# Nanobody mutations at the interface with ribosomal protein bS20

## The starting design

The target is bS20, a protein of the bacterial small ribosomal subunit, and the binder is a 117-residue nanobody.

Target sequence: MATHKSAEKRARQTIVRNQRNRQVMSTMKTAIRKLRDAIESKQLDKLDELFRETQSVIAVTRRKGVIHANNMARRISRLSAQVKKAKGVAK

Starting design: QVQLVESGGGLVQSGDSLRLSCTASGRTSSIYLMGWYRQAPGKRRELVADILSSGATDYADSVKGRFTISRDNTKDTVYLQMNSLKPEDTAVYYCNALLRPDWEQYWGKGTQVTVSS

In silico complex, binder last:
């Protein structure tokens, strides 16, 4: 069975990884919020750049192992539809 | 990476104003946004205000109309003008920067703001 010190090491590693994951998730949520705020404010001249940047953040979040590829695909698809709707292109 | 240095904190009375500043150095051309968070004892760190490299600003509801975030012409220094301070604004205020393309966050060491009644 795992030793007391082994269990302690795993607990410390879990705490550090969870803190890292929360920071990475926070970054992704910030980018998504900025894009959604631009959509709601009808800042159409900025949408393409913000969408590209938000896609990059979501991709980095997946690369860091914080979200699965399926989660990334769903988020990007939903955001793409919102951007197209805001630009007057129905999806 | 960047380094962030805050200044301007202190002890003031309710109704007073303070101006915080944060100067970034290092790879500042990679900064996507800069902003301010605060943390009171026993509470979670919360966003106060941020400003995108494009100039777009955002504020927490609790500070709208009282606080203003701005930056200098070089875009390396951001300011938080805090007017009509309340005891509820007492916290450590942290400068934050988010850099692209790796989307890493950077934090200052924090500056204490204390508002007495």

Residues are numbered sequentially along each chain, not by an antibody scheme. All structures and binding effects described here, however plausible, are computed rather than measured.

The nanobody lies against the target's helices. In CDR2, Asp50 forms salt bridges with target Arg33 and Lys34, and Asp58 also pairs with Arg33. In CDR3, Trp103 covers target Glu53, Ser56, Val57 and Val60, while Arg100 and Glu104 pair with target Glu53 and Lys64. Tyr32 of CDR1 also rests against Glu53.

Each design mutates the reference, meaning the best design so far, and is compared with it. Mutated residues belong to the binder and their contact partners to the target.

## Contacts across the three loops

Design 1 combines Asp58 to Tyr and Glu104 to Gln. Asp58 pairs with target Arg33 but lies near the like-charged Asp37, and Glu104 pairs with Lys64. This variant's engagement with the target likely fades. No reliable binding position emerges. Removing both charges may cost too much attraction, or the tyrosine may fit poorly.

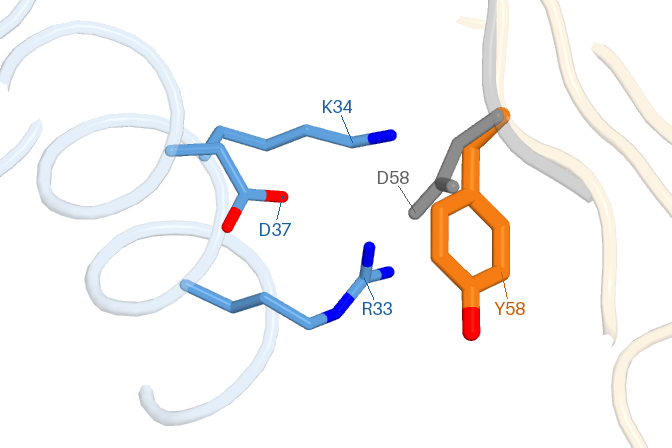
Asp58 to Tyr, laid onto the reference pose, with the old side chain gray, the new one orange and target Arg33, Lys34 and Asp37 blue. These views use one predicted model apiece and draw its polar contacts as dashes; a bond that most other predictions lack is treated as absent in the text.

Design 2 introduces Tyr32 to Asn, Leu52 to Glu, Leu98 to Ile and Arg100 to Pro. The original residues meet target Glu53, Lys34, Thr27 and Glu53, respectively. Judged against the reference, the set confers diminished predicted binding. The complex is too uncertain to assign contacts. Lost nonpolar surface or a proline constraining CDR3 could be responsible.

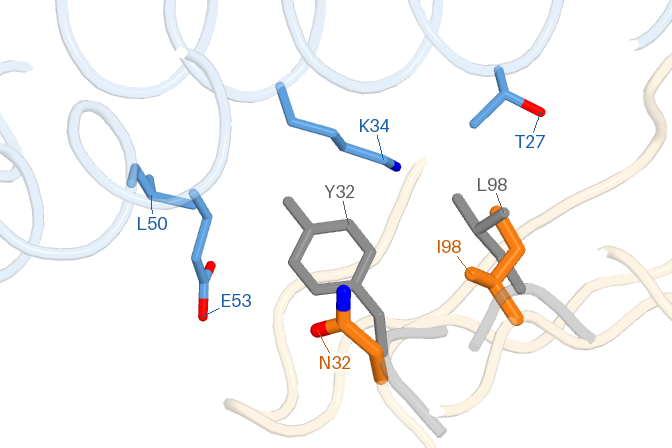
Tyr32 to Asn and Leu98 to Ile, laid onto the reference pose, with target Thr27, Lys34, Leu50 and Glu53.

Design 3 pairs Asp58 to Glu with Trp103 to His. Asp58 bridges to target Arg33, and Trp103 covers the Val57 and Val60 patch while hydrogen bonding to Ser56. With these mutations, the binder's hold is expected to loosen. Its placement becomes uncertain, perhaps because the smaller, more polar histidine covers the valines poorly.

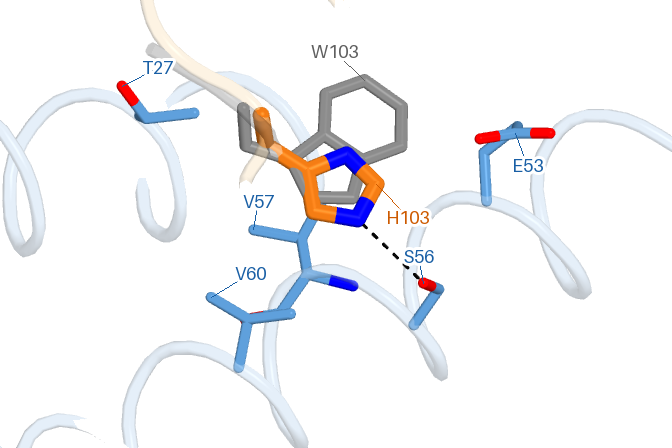
Trp103 to His, with target Thr27, Glu53, Ser56, Val57 and Val60.

Design 4 carries Asp102 to Asn and Gln105 to Glu. Asp102 makes a backbone hydrogen bond to target Lys64, and Gln105 hydrogen bonds to Thr27 and the backbone of Gln23. Engagement likely weakens, and no dependable pose is found. Glutamate lacks glutamine's hydrogen-bond donor, which may matter here, although the mutations are not separated.

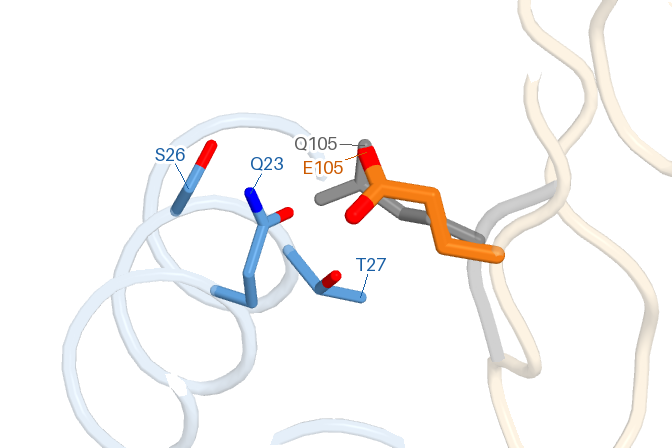
Gln105 to Glu, laid onto the reference pose, with target Gln23, Ser26 and Thr27.

Design 5 combines Asp58 to His with Gln105 to Glu, altering the partners of target Arg33 and of Gln23 and Thr27. Relative to the reference, the pair reduces predicted binding. The interface is again unresolved. Sharing Glu105 with design 4 casts suspicion on that residue without clearing the histidine.

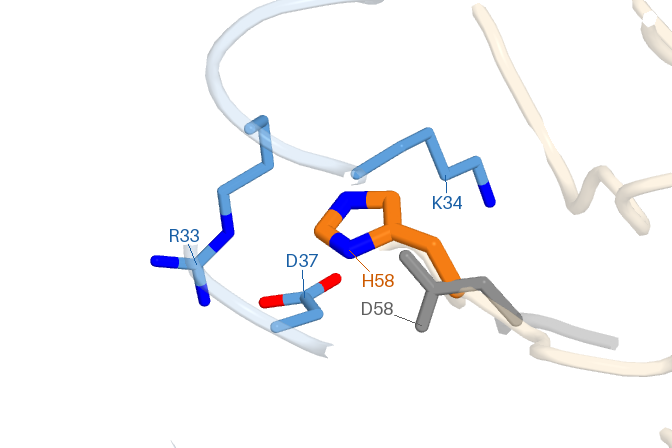
Asp58 to His, with target Arg33, Lys34 and Asp37.

Design 6 introduces Asp50 to Asn, Leu52 to Tyr, Asp58 to Asn and Leu98 to Tyr. The aspartates serve the target's Arg33 and Lys34 patch, while the leucines touch Lys34 and Thr27. With all four present, the hold is predicted to slacken. No trustworthy arrangement appears, plausibly because the basic patch loses its acidic partners while bulky rings arrive nearby.

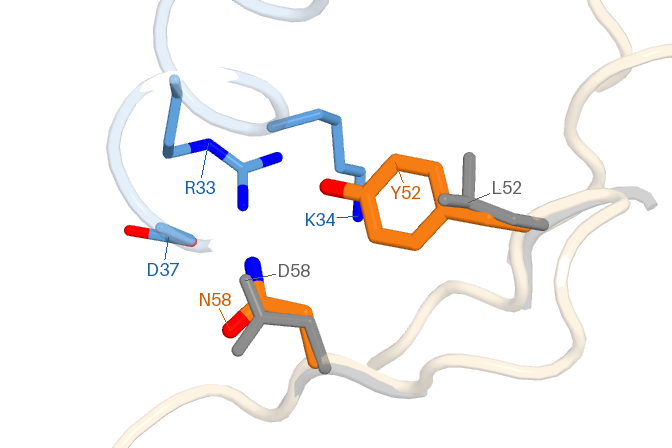
Leu52 to Tyr and Asp58 to Asn, laid onto the reference pose, with target Arg33, Lys34 and Asp37.

Design 7 pairs Asp102 to Glu with Trp103 to Lys. The old residues supply the backbone bond to target Lys64 and the cover over Val57 and Val60. The variant likely engages the target less well. Its docking is uncertain, and a flexible, charged lysine is probably a poor substitute for a broad ring on these valines.

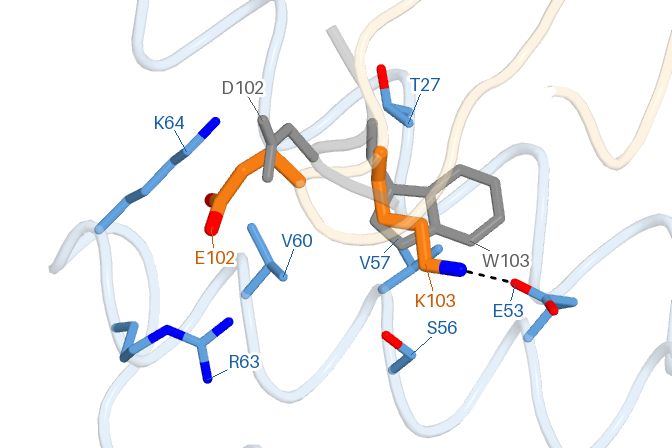
Trp103 to Lys and Asp102 to Glu, with target Thr27, Glu53, Ser56, Val57, Val60, Arg63 and Lys64.

## CDR1, CDR2 and the target's basic patch

Design 8 carries Tyr32 to His, Leu33 to Phe, Asp50 to Glu and Leu52 to Met. Tyr32 meets target Glu53, Leu33 grazes Thr30 and Lys34, Asp50 bridges to Arg33 and Lys34, and Leu52 leans on Lys34. Against the reference, these mutations confer weaker predicted binding. Without a credible pose, contacts cannot explain the decline.

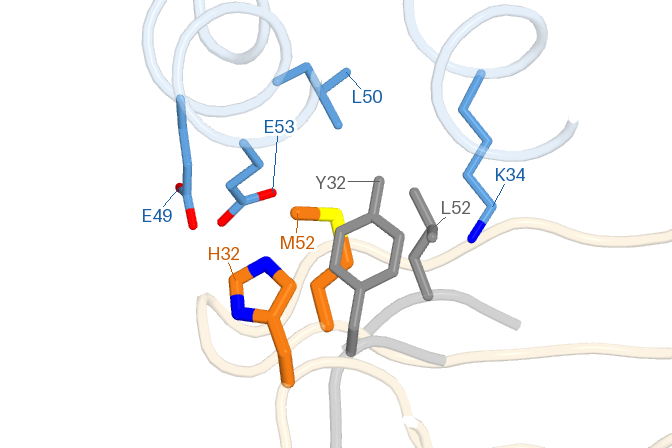
Tyr32 to His and Leu52 to Met, with target Lys34, Glu49, Leu50 and Glu53.

Design 9 makes only Asp50 to Glu, at the residue bridging target Arg33 and Lys34. Provided this mutation is present, the hold is expected to loosen. The binder no longer settles reliably. Because charge is conserved, the extra methylene probably misplaces the carboxylate, and this alone could account for design 8.

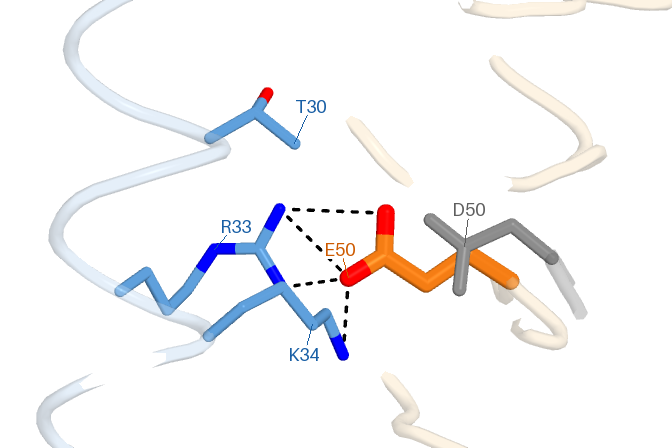
Asp50 to Glu, with target Thr30, Arg33 and Lys34.

Design 10 combines Thr57 to Ile and Asp58 to Ser. Thr57 has no lasting target contact, and Asp58 sits by target Arg33 and Asp37. Engagement likely intensifies, and this design becomes the reference. Ser58 hydrogen bonds to Lys34, Ile57 makes no persistent contact, and binder Arg100 loses its bridge to Glu53. A small, neutral serine may relieve repulsion from Asp37, though an indirect contribution from Ile57 remains possible.

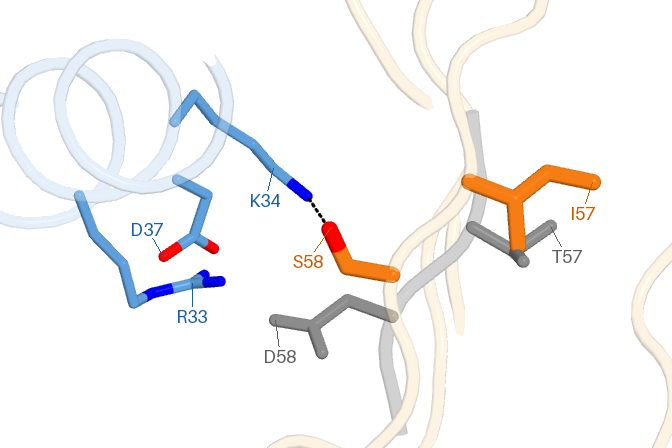
Asp58 to Ser and Thr57 to Ile, with target Arg33, Lys34 and Asp37.

Design 11 makes the single mutation Tyr32 to Trp, where the tyrosine rests against target Glu53. Judged against the reference, it confers greatly improved predicted binding and is carried forward. Trp32 touches Ala31, Leu50 and Glu53 and hydrogen bonds to Glu53. Binder Leu33 and Asp50 now nestle against Lys34, and binder Leu47 against Arg33, while Asp102 loses its backbone bond. The larger indole probably fills the space between helices while offering a donor to the glutamate.

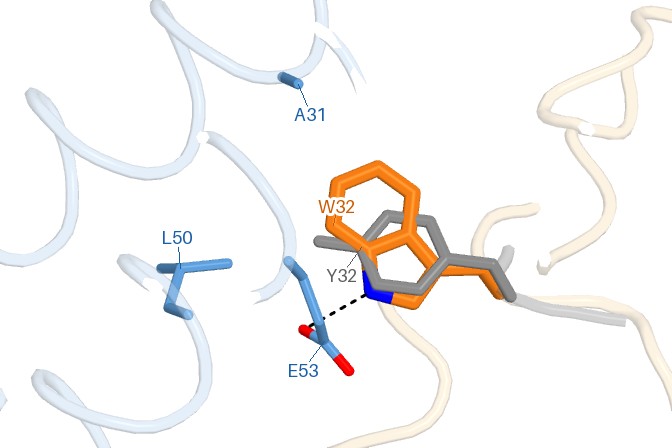
Tyr32 to Trp, with target Ala31, Leu50 and Glu53.

Design 12 pairs Asp50 to Trp with Ser54 to Ala. Asp50 engages target Arg33 and Lys34, whereas Ser54 only brushes Lys46. With both mutations, the hold is predicted to loosen sharply. No convincing complex forms. Position 50 is the likelier cause, since a bulky neutral ring cannot make the salt bridges.

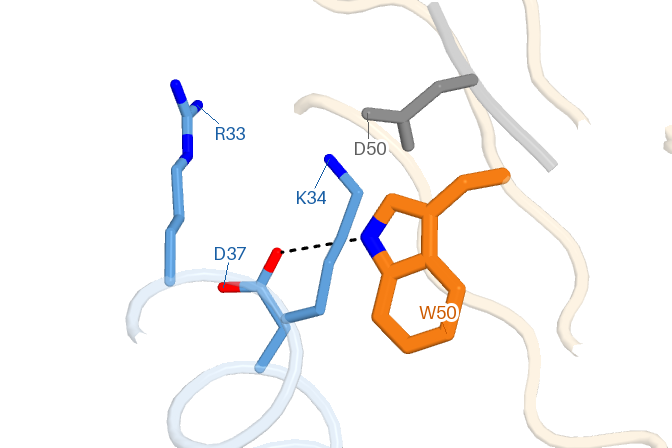
Asp50 to Trp, with target Arg33, Lys34 and Asp37.

## The aromatic contacts and their neighbors

Design 13 introduces Trp32 to Met, Ser54 to Asp, Leu98 to His and Trp103 to Asn. Trp32 meets target Ala31, Leu50 and Glu53, Ser54 skims Lys46, Leu98 touches Thr27, and Trp103 covers Ser56, Val57 and Val60. Engagement likely fades steeply. The pose is indeterminate, consistent with losing both large rings, although no single mutation can be blamed.

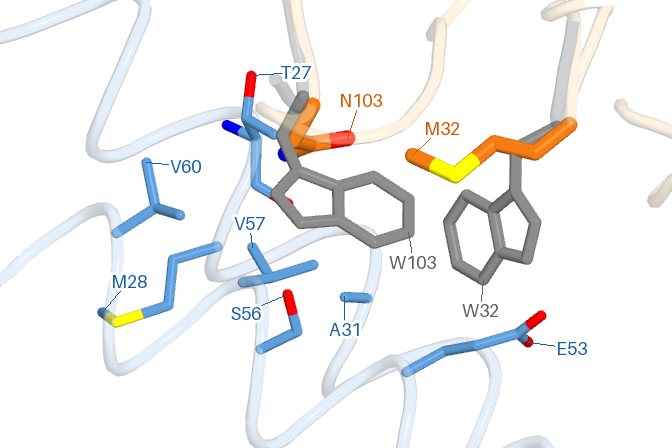
Trp103 to Asn and Trp32 to Met, laid onto the reference pose, with target Thr27, Met28, Ala31, Glu53, Ser56, Val57 and Val60.

Design 14 carries Ser30 to Asp, Leu33 to Tyr, Ala56 to Ser and Leu98 to Ile. Ser30 has no stable partner, Leu33 touches target Lys34, Ala56 makes a backbone hydrogen bond to Lys34, and Leu98 touches Thr27. Compared with the reference, the set improves predicted binding, and all four mutations are kept.

Tyr33 and Ile98 retain the old contacts and both reach target Thr30. Binder Ser56 keeps the backbone bond and adds a hydrogen bond to Gln43, while Asp30 stays unengaged. Binder Gln105 settles against Gln23, but Trp32 leaves Leu50 and binder Leu47 leaves Arg33. Fuller coverage of Thr30 and the new hydrogen bond may share the credit.

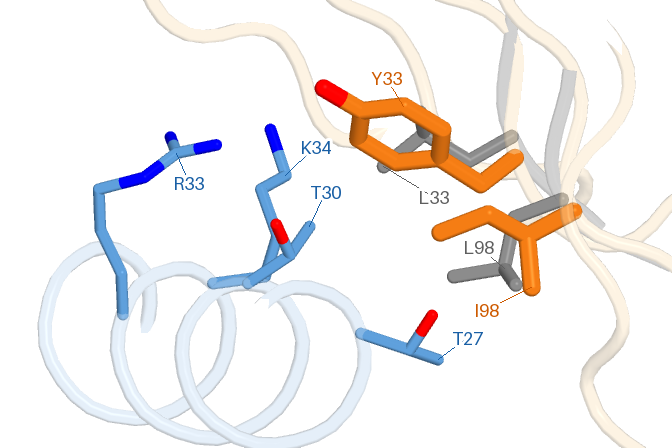
Leu33 to Tyr and Leu98 to Ile, with target Thr27, Thr30, Arg33 and Lys34.

Design 15 makes Tyr33 to Gly, removing the ring that lies against target Thr30 and Lys34. With glycine present, the hold is expected to weaken. Gly33 has no lasting contact. Binder Asp50 loses its close fit against Lys34, Leu52 parts from Leu50, and binder Ser56 loses its backbone bond. The side chain at 33 therefore appears to support CDR2 as well as touching the target.

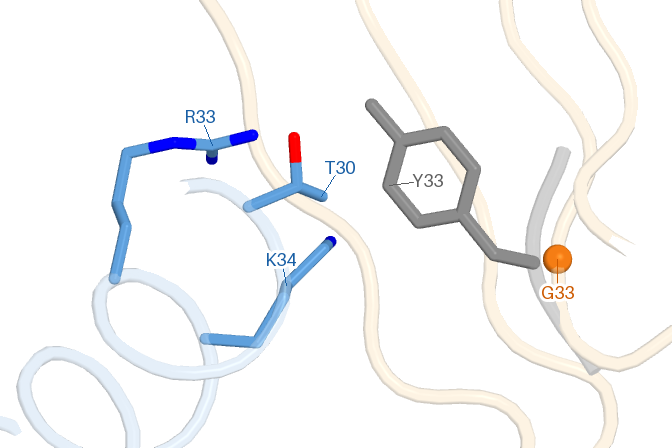
Tyr33 to Gly, with target Thr30, Arg33 and Lys34.

Design 16 makes Asp102 to Glu, at a residue now only lightly touching target Val60 and Lys64. Engagement likely remains about steady, and the reference is unchanged. Glu102 bridges to Arg63, but binder Glu104 loses its bridge to Lys64, an apparently even exchange. This points to Lys103 as the liability in design 7, albeit on a different background.

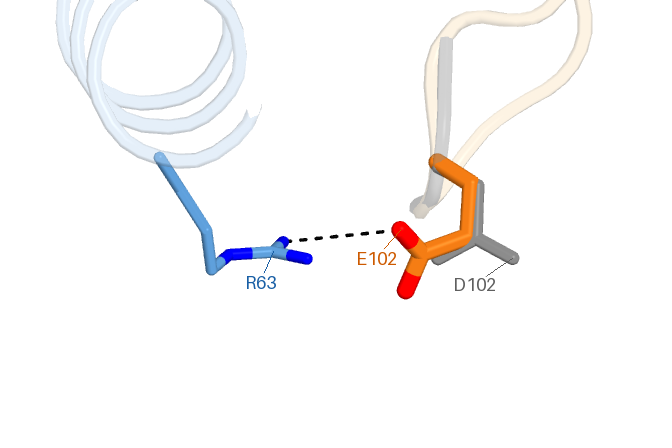
Asp102 to Glu, with target Arg63.

Design 17 combines Asp50 to Phe and Trp103 to Tyr. Asp50 pairs with target Arg33 and Lys34, and Trp103 spans Glu53, Ser56, Val57 and Val60. Judged against the reference, the pair confers greatly diminished predicted binding.

The binder shifts. Phe50 meets target Gln43 and Leu50, and Tyr103 meets Thr27, Val57 and Glu53, hydrogen bonding to the last. Binder Ser54 and Ser56 bond to Glu49, with Ser56 also touching Lys46. However, Trp32 loses Ala31 and its bond to Glu53, and Tyr33 loses Thr30. The new contacts seem unable to replace the original anchors.

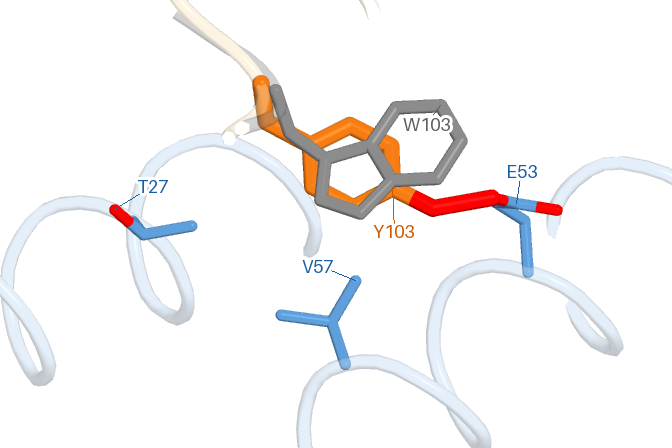
Trp103 to Tyr, with the old binder laid onto the new pose, and target Thr27, Glu53 and Val57.

## The overall interface

Design 14 is the best overall, with a confidently modelled interface and far better predicted binding than the start. It carries Ser30 to Asp, Tyr32 to Trp, Leu33 to Tyr, Ala56 to Ser, Thr57 to Ile, Asp58 to Ser and Leu98 to Ile.

Final design: QVQLVESGGGLVQSGDSLRLSCTASGRTSDIWYMGWYRQAPGKRRELVADILSSGSISYADSVKGRFTISRDNTKDTVYLQMNSLKPEDTAVYYCNAILRPDWEQYWGKGTQVTVSS

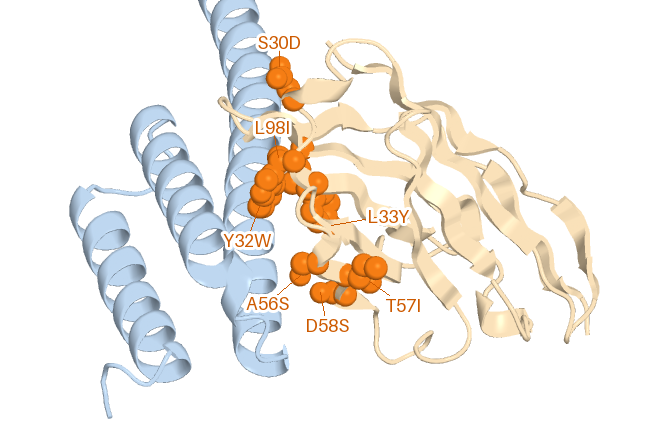
The whole final complex, with the target pale blue, the binder pale orange and side chains that differ from the start as orange spheres.

The predictions favor a short acid at binder position 50, facing target Arg33 and Lys34, with Leu52 alongside. They favor tryptophan at 32, against Ala31 and bonded to Glu53, and at 103, over the valine patch and bonded to target Ser56. Support for Trp32 is direct, whereas Trp103 was only replaced alongside other mutations.

Around these anchors, the models prefer a substantial side chain at 33, such as tyrosine, and accommodate isoleucine at 98, both covering target Thr30. Small hydroxyl groups suit binder 56, which reaches Gln43, and 58, which finally bonds to both Lys34 and Asp37. Gln105 supplies a neutral amide to target Ser26 and Thr27. Glu104 pairs with Lys64, and Arg100 again pairs with Glu53, although each bridge can lapse without a net predicted loss. Either acid is tolerated at 102.

The predictions argue against lengthening Asp50 and against glycine at 33. Less directly, they disfavor neutral or aromatic residues at 50, smaller or charged replacements for the tryptophans, and glutamate at 105.